# Shaping a minibinder against hemerythrin

A phenylalanine on a loop is the landmark of this site on hemerythrin from Planctomycetota. Near it lie a helix bearing leucine and isoleucine, another bearing tyrosine, and the target's N-terminus. The binder is a helical miniprotein of 81 residues. All structures and outcomes here are computed predictions, untested by experiment.

Target sequence, possibly one domain of the protein: MAFFEWSDELSIGVESIDSQHKRLVTIVNEYYEAVQSGCSEQAVRDAVGKLINYAGTHFADEEKLMQDKKYPQIDLHKQMHKRLTEDVIRYAEKLGKGKKIFSLDIAIFLKGWLENHIAQTDKKIGIFLSDKK

Starting binder: SPSRDERDLRYLMAEMDRFVRRNLGKYGDPSDPAIKDRFARRTLAEVYAGFRRLGGRLLSEIEINLLRTHALELIDYYAAQ

The two are predicted to dock like this:
Amino acid sequence: MAFFEWSDELSIGVESIDSQHKRLVTIVNEYYEAVQSGCSEQAVRDAVGKLINYAGTHFADEEKLMQDKKYPQIDLHKQMHKRLTEDVIRYAEKLGKGKKIFSLDIAIFLKGWLENHIAQTDKKIGIFLSDKK
Amino acid sequence: SPSRDERDLRYLMAEMDRFVRRNLGKYGDPSDPAIKDRFARRTLAEVYAGFRRLGGRLLSEIEINLLRTHALELIDYYAAQ
Repeated sequence: MAFFEWSDELSIGVESIDSQHKRLVTIVNEYYEAVQSGCSEQAVRDAVGKLINYAGTHFADEEKLMQDKKYPQIDLHKQMHKRLTEDVIRYAEKLGKGKKIFSLDIAIFLKGWLENHIAQTDKKIGIFLSDKK
Repeated sequence: SPSRDERDLRYLMAEMDRFVRRNLGKYGDPSDPAIKDRFARRTLAEVYAGFRRLGGRLLSEIEINLLRTHALELIDYYAAQ
């Protein structure tokens, strides 16, 4: 059993993006496994950093796909990527200010953030590409 | 917007925080690993039983494991105050 289980409902029907989403799910589960092994504030910091770095690459690839396929709501979607990035950065800033933060707080945040992005915003890309065919 | 599962975990986390604060030291010195383990187990058992009495759903094994880890972290946090 994994903390964040991939299901085919999360697929947007684009193999390269689905692979990146699976990689992001893996990063969240690596955090969970670290927590279960008795990890520290450094494990929290490492997991958030890893997510920020990979999400940036993923968003850039997604935006290139949207541009290449002429996705009509690309500007709105890019704005959502910017907002999500800002949210993660604000969260990371709280970690650096000595705030009372527990590993479960982080686990809930990371999973919820990723599920909402896939289910609410990225799925629309897949629907668009599917309807185009 | 937060899922029902996320809201339930947030509720349980708040109840566990209250329980640990109210019962710190009751089982002995919480810096002793055996005492900390017993306190964490009791914290989860009491809070989950309360949640169930209020009509709360059955938690998954993964959720129970996360809450047990959370109890240990709470005890460490308050013991260091």

At the start, the binder's first helix lies against target Leu104, Asp105 and Ile108. Its third helix runs from the target's N-terminus and Tyr32 to the landmark Phe102 and nearby Lys100. Each trial is made on the best design so far and judged against it.

## The first and third helices and nearby loops

Trial 1. What happens on swapping binder isoleucine 62 to alanine and asparagine 65 to arginine?

Prediction: The pair is predicted to be harmless, but brings no gain and is not kept. In the third helix, Ile62 rests against target Met1, Ala2, Phe3 and Tyr32, whereas the small alanine only grazes Met1 and Gln36. Arg65 packs against target Gln36, which the asparagine hardly reaches. One swap may offset the other, or both may matter little.

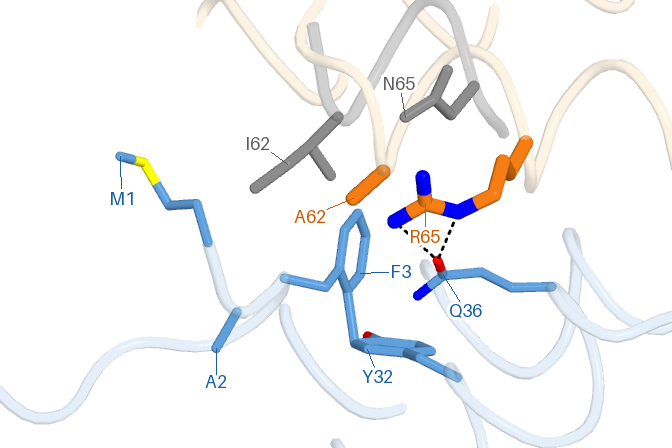
Isoleucine 62 to alanine and asparagine 65 to arginine, with old side chains gray, new ones orange, and target residues including Phe3, Tyr32 and Gln36 blue. In every panel, a dashed line is a polar contact in that particular model; the description keeps to bonds found in a majority of the models.

Trial 2. How does the binder fare with leucine 67 to tryptophan, also in the third helix?

Prediction: This swap is predicted to be very harmful. The large ring settles against target Leu104, which leucine only brushes, but binder Glu6 and Arg10 lose their packing against target Ile108, and binder Met13 leaves target Asp105. The added bulk may lever the first helix away.

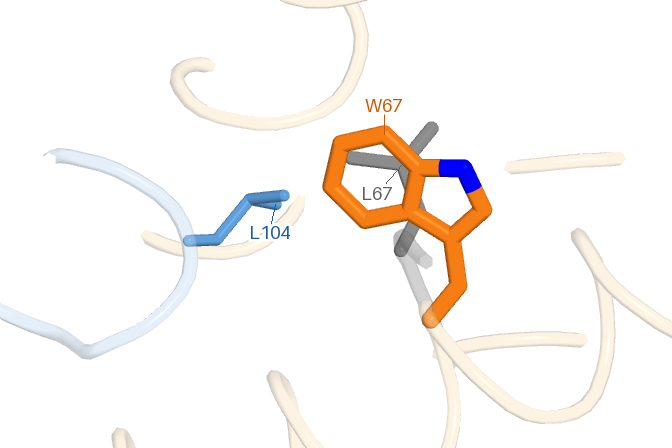
Leucine 67 to tryptophan, beside target Leu104.

Trial 3. What about asparagine 23 to arginine, in the binder's first helix?

Prediction: Arginine is predicted to be helpful and is carried forward. Neither side chain keeps a steady hold on the target, so the contacts do not explain the gain.

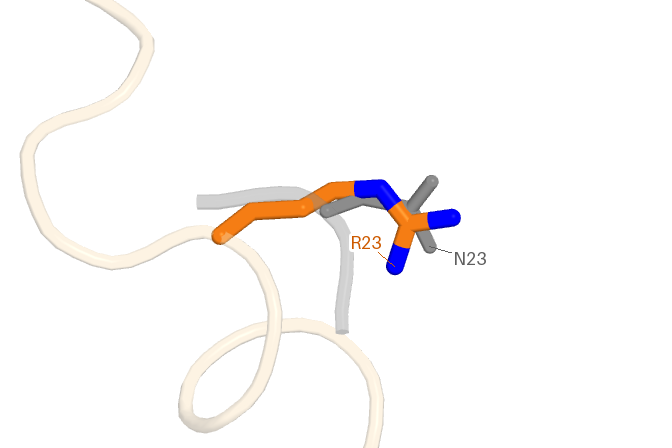
Asparagine 23 to arginine, with no target residue close enough to draw.

Trial 4. What follows from methionine 13 to tryptophan, in the same helix?

Prediction: The change is predicted to be severely harmful. Binder Met13 lies against target Leu104 and Asp105, and with tryptophan the binder cannot be placed reliably. A rigid ring probably does not fit where a flexible chain does.

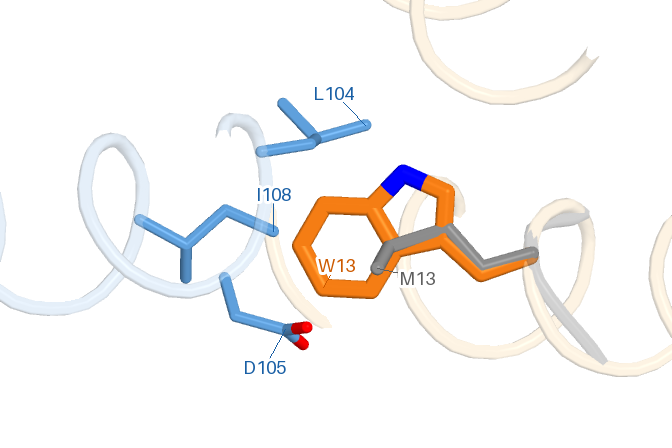
Methionine 13 to tryptophan, laid onto the earlier pose beside target Leu104, Asp105 and Ile108.

Trial 5. How do binder aspartate 5 to alanine and isoleucine 62 to proline perform together?

Prediction: The combination is predicted to be harmless, leaving the best design so far unchanged. Loop position 5 has no lasting target contact either way. Pro62 keeps isoleucine's packing against target Met1, Ala2 and Phe3 and adds Tyr32. Binder Asn65 gains a hydrogen bond to that tyrosine and binder Leu67 meets target Leu104, without any overall gain.

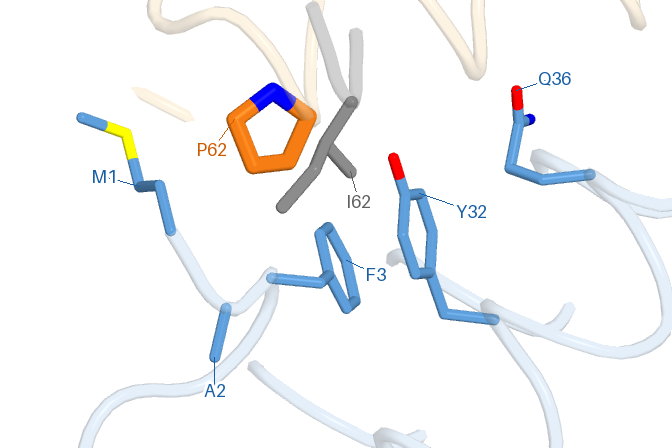
Isoleucine 62 to proline, with target Met1, Ala2, Phe3, Tyr32 and Gln36.

Trial 6. What does proline 30 to leucine do in a binder loop?

Prediction: It is predicted to be neutral and is not kept. Neither residue engages the target, and new packing between binder Leu9 and target Phe3 brings no evident benefit.

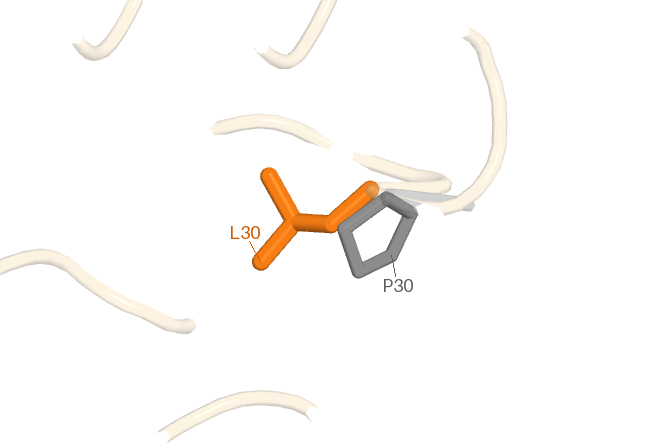
Proline 30 to leucine, with no target residue near enough to show.

Trial 7. What comes of swapping binder isoleucine 62 to serine?

Prediction: Serine is predicted to be harmless, though no better, so isoleucine stays. Packing against target Met1, Ala2 and Phe3 gives way to hydrogen bonds with the Met1 backbone and Tyr32, plus packing against that tyrosine. Binder Met13 also reaches target Ile108. Polar contacts seem able to stand in for nonpolar ones here.

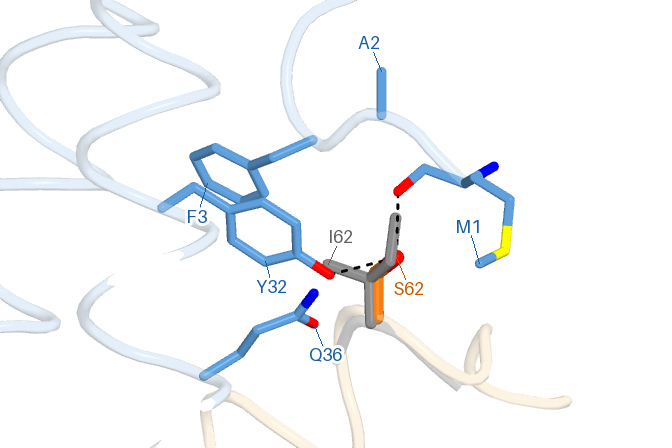
Isoleucine 62 to serine, among target Met1, Ala2, Phe3, Tyr32 and Gln36.

## Around target Leu104 and Ile108

Trial 8. What is the effect of glutamate 6 to arginine, in a binder loop, with phenylalanine 39 to methionine, in its second helix?

Prediction: The pair is predicted to be helpful, and both swaps join Arg23 in the best design so far. Glu6 packs against target Ile108, but Arg6 has no steady partner, and neither residue at position 39 has one.

The binder shifts on the target. Its Leu9 and Arg10 leave target Ile108, and Arg10 loses its salt bridge to target Asp105. The second helix takes over: binder Arg53 pairs with Asp105 and lies against Ile108, while binder Leu54 meets target Leu104. This rearrangement may account for the gain, but neither swap can be credited alone.

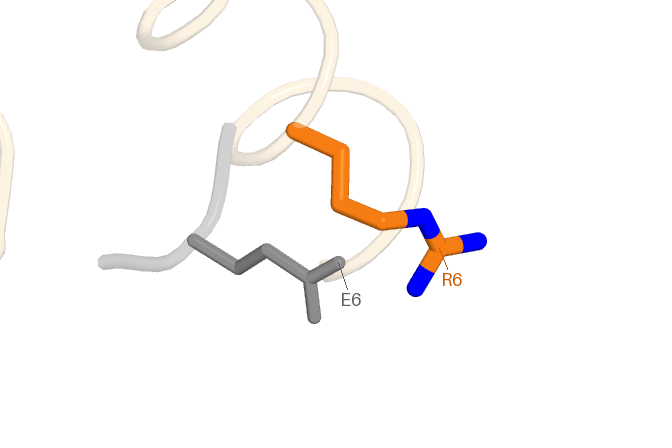
Glutamate 6 to arginine, with the old binder laid onto the new pose and no target residue close enough to draw.

Trial 9. How does leucine 54 to valine, in that second helix, turn out?

Prediction: Valine is predicted to be very harmful. It still touches target Leu104 and Ile108, and binder Leu66 gains target Phe3, but the hydrogen bond from the backbone of position 54 to target Lys111 disappears. Valine is shorter and less suited to helices, so it may disturb the local fit.

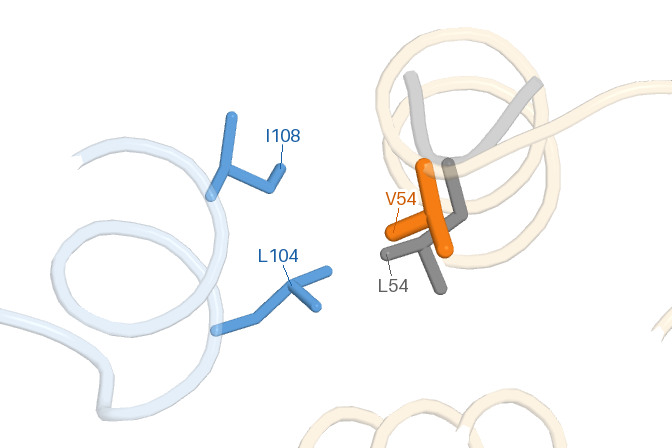
Leucine 54 to valine, beside target Leu104 and Ile108.

## The Phe102 loop, Lys111 and the binder's outskirts

Trial 10. What if the binder's third helix takes glutamate 63 to arginine and glutamate 73 to lysine?

Prediction: Reversing both charges is predicted to be severely harmful. Glu63 forms a salt bridge with target Lys111. Glu73 forms one with target Lys100, packs against Phe102 and Ser103, and hydrogen-bonds to Ser40 and to the side chain and backbone of Ser103. The variant has no dependable placement, plausibly because positive charges now face the target's lysines, though each swap's share is unknown.

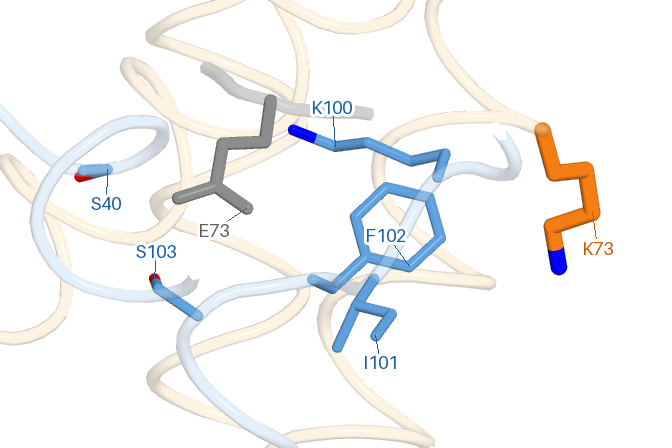
Glutamate 73 to lysine, overlaid on the earlier pose near target Ser40, Lys100, Phe102 and Ser103.

Trial 11. And binder glutamate 73 to isoleucine, on its own?

Prediction: This is predicted to be very harmful too. Isoleucine cannot supply glutamate's hydrogen bonds or salt bridge, and the binder's position becomes uncertain. Together with the lysine variant, this suggests that the spot beside target Ser103 needs a hydrogen-bond acceptor.

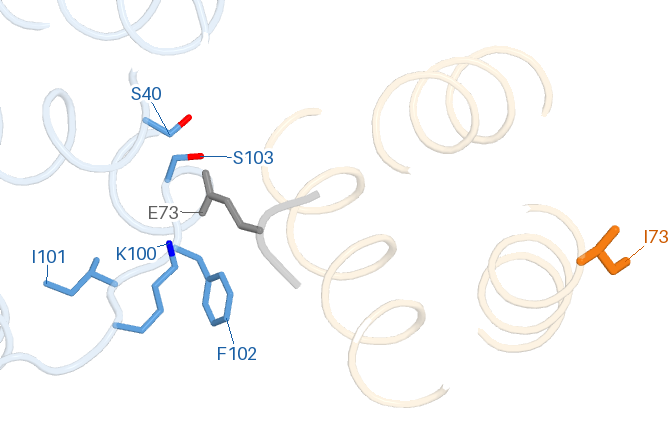
Glutamate 73 to isoleucine, set on the earlier pose with target Ser40, Lys100, Phe102 and Ser103.

Trial 12. What results from methionine 39 to arginine, in the binder's second helix, with leucine 58 to arginine, in the loop after it?

Prediction: The pair is predicted to be strongly harmful. Neither original residue steadily touches the target, yet no convincing complex emerges. The contacts leave this unexplained, although replacing nonpolar side chains with charges could upset the binder's own fold.

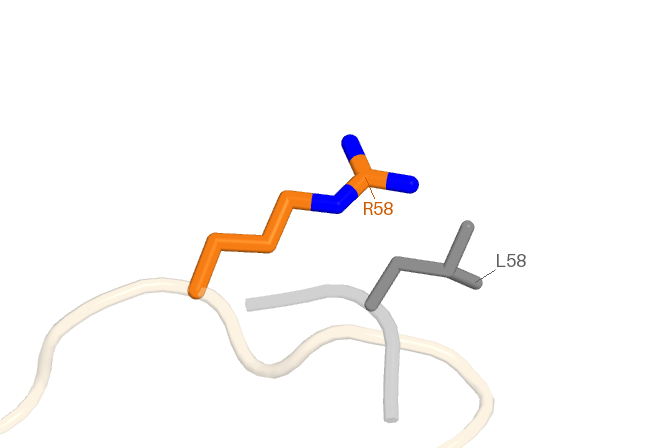
Leucine 58 to arginine, laid onto the earlier pose, with no target residue within drawing range.

Trial 13. How does the binder respond to glutamate 63 to alanine and leucine 74 to lysine, both in its third helix?

Prediction: The combination is predicted to be harmful, though less so than the previous pair. Ala63 gives up the salt bridge to target Lys111. Lys74 lies against target Phe102 as leucine does, and binder Leu66 gains target Phe3, but binder Glu73 loses its salt bridge to target Lys100. Poorer charge pairing is a likely cause, and either swap could contribute.

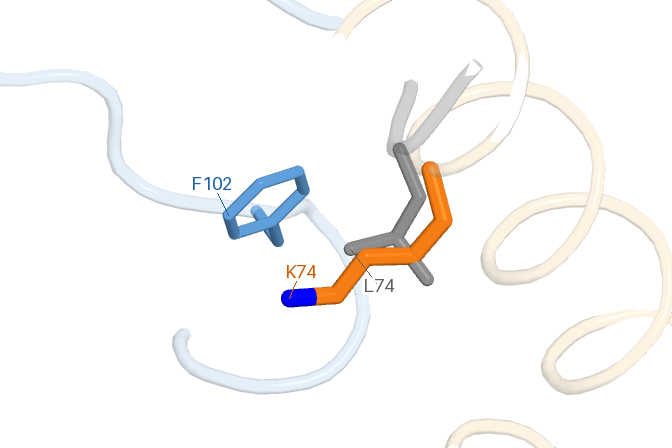
Leucine 74 to lysine, next to target Phe102.

## Along the third helix, from Phe102 to Tyr32

Trial 14. What do binder leucine 66 to phenylalanine and tyrosine 77 to aspartate do?

Prediction: Together they are predicted to be very harmful. Leu66 nestles against target Tyr32 and Ala107, while Tyr77 covers target Lys100 and Phe102. After the swaps, the binder has no clear seat. Phenylalanine may crowd its space, aspartate may remove useful aromatic packing, or both.

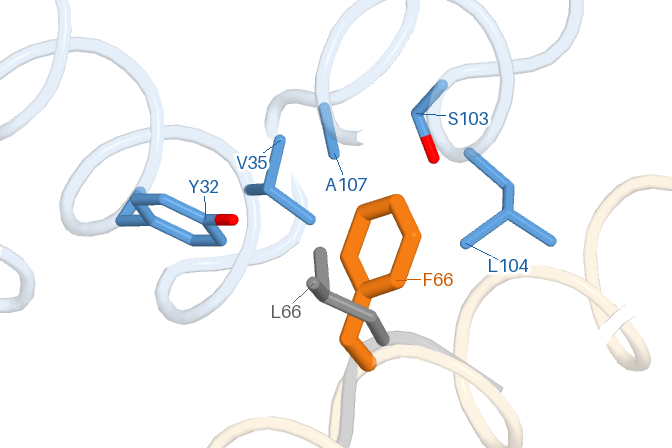
Leucine 66 to phenylalanine, placed on the earlier pose among target Tyr32, Val35, Leu104 and Ala107.

Trial 15. What about binder isoleucine 62 to lysine with histidine 70 to methionine?

Prediction: This pairing is predicted to be severely harmful. Ile62 contacts target Met1, Phe3 and Tyr32, and His70 rests against target Phe102 and Leu104. The variant cannot be positioned with confidence. A charge on the nonpolar patch or the loss of histidine's flat ring could be responsible.

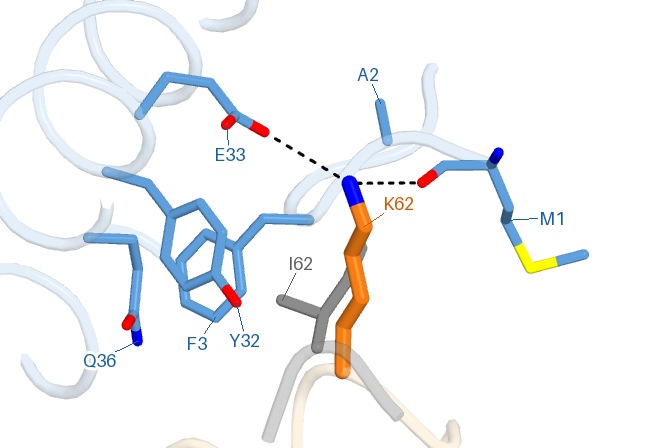
Isoleucine 62 to lysine, with target residues including Met1, Phe3, Tyr32 and Glu33.

Trial 16. How does binder isoleucine 62 to proline fare by itself?

Prediction: Proline is predicted to be helpful and enters the best design so far. It retains packing against target Met1, Phe3 and Tyr32, adds Ala2, and hydrogen-bonds to Tyr32 through its backbone. Binder Leu66 gains target Phe3 and binder Thr69 hydrogen-bonds to target Gln36, although binder Glu73 loses its links to target Ser40 and Lys100.

Proline often suits the start of a helix, and its compact ring may fit this patch well. The same swap brings no gain in trial 5, so its value apparently depends on the shifted pose or on other sequence differences, including Ala5 in that trial.

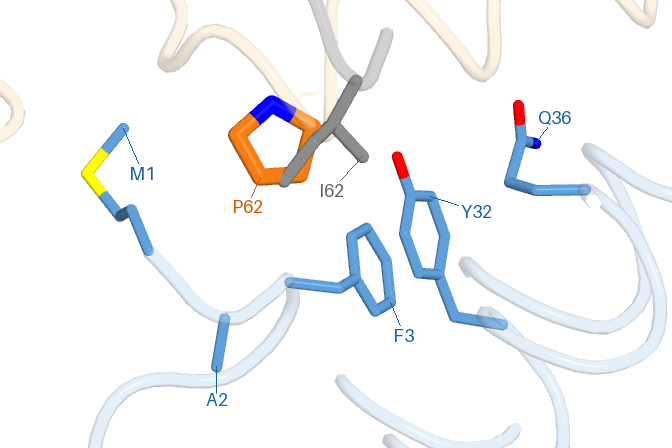
Isoleucine 62 to proline, beside target Met1, Ala2, Phe3, Tyr32 and Gln36.

Trial 17. What follows from binder proline 62 to glutamate?

Prediction: Glutamate is predicted to be very harmful. Proline's packing against the target's N-terminus and bond to Tyr32 give way to an ill-defined complex. Since alanine and serine are tolerated in earlier designs, the trouble is probably a long, charged side chain rather than polarity itself, which also fits the lysine variant.

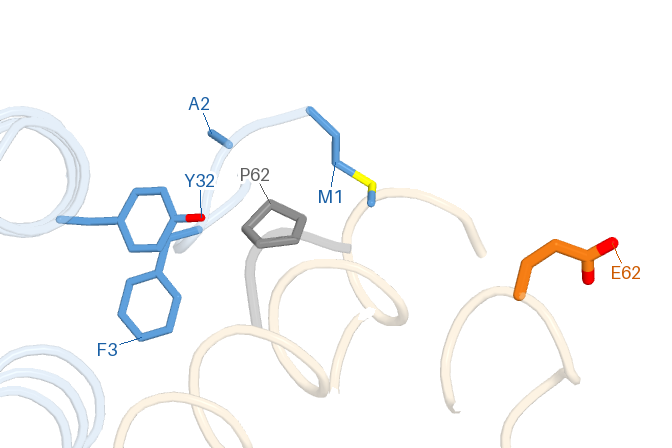
Proline 62 to glutamate, overlaid on the earlier pose with target Met1, Ala2, Phe3 and Tyr32.

Trial 18. What happens with binder threonine 69 to isoleucine?

Prediction: The swap is predicted to be harmless but no improvement, so threonine stays. A hydrogen bond to target Gln36 is exchanged for packing against target Val35 and Gln36, apparently an even trade.

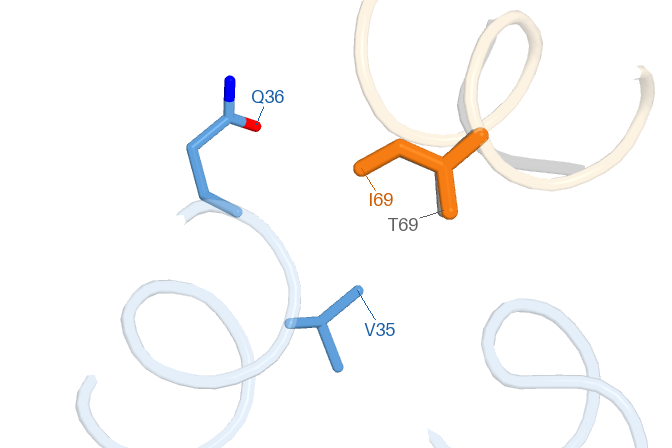
Threonine 69 to isoleucine, beside target Val35 and Gln36.

## The whole interface

The overall best design comes from trial 16 and is predicted to be far better than the start. It carries glutamate 6 to arginine, asparagine 23 to arginine, phenylalanine 39 to methionine and isoleucine 62 to proline.

Final binder: SPSRDRRDLRYLMAEMDRFVRRRLGKYGDPSDPAIKDRMARRTLAEVYAGFRRLGGRLLSEPEINLLRTHALELIDYYAAQ

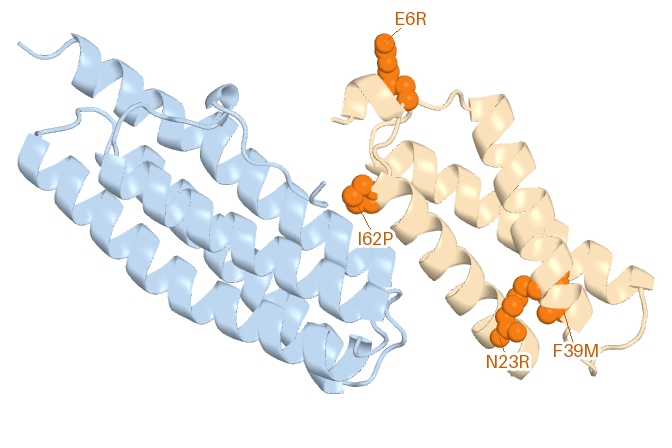
The final complex, with the target pale blue, the binder pale orange, and side chains that differ from the start as orange spheres.

The predictions favor closely fitted nonpolar contacts along the binder's third helix. Compact Pro62 meets the target's N-terminus and Tyr32, and binder Leu66 lies among target Phe3, Tyr32, Leu104 and Ala107. Binder His70, Leu74 and Tyr77 offer rings and aliphatic surface to target Phe102. In the second helix, leucine is favored over valine at position 54, against target Leu104 and Ile108.

They also favor matched polar partners: binder Glu73 accepting hydrogen bonds from target Ser103, binder Glu63 opposite target Lys111, and binder Arg53 opposite target Asp105. Of these, only Glu73 is tested by a single swap. Binder position 69 accepts either threonine or isoleucine.

The predictions argue against tryptophan at binder positions 13 and 67, at least in the original pose, against long charged side chains at 62, and against removing the acid at 73. They also disfavor arginines at 39 and 58 together, so even positions with no steady target contact need care.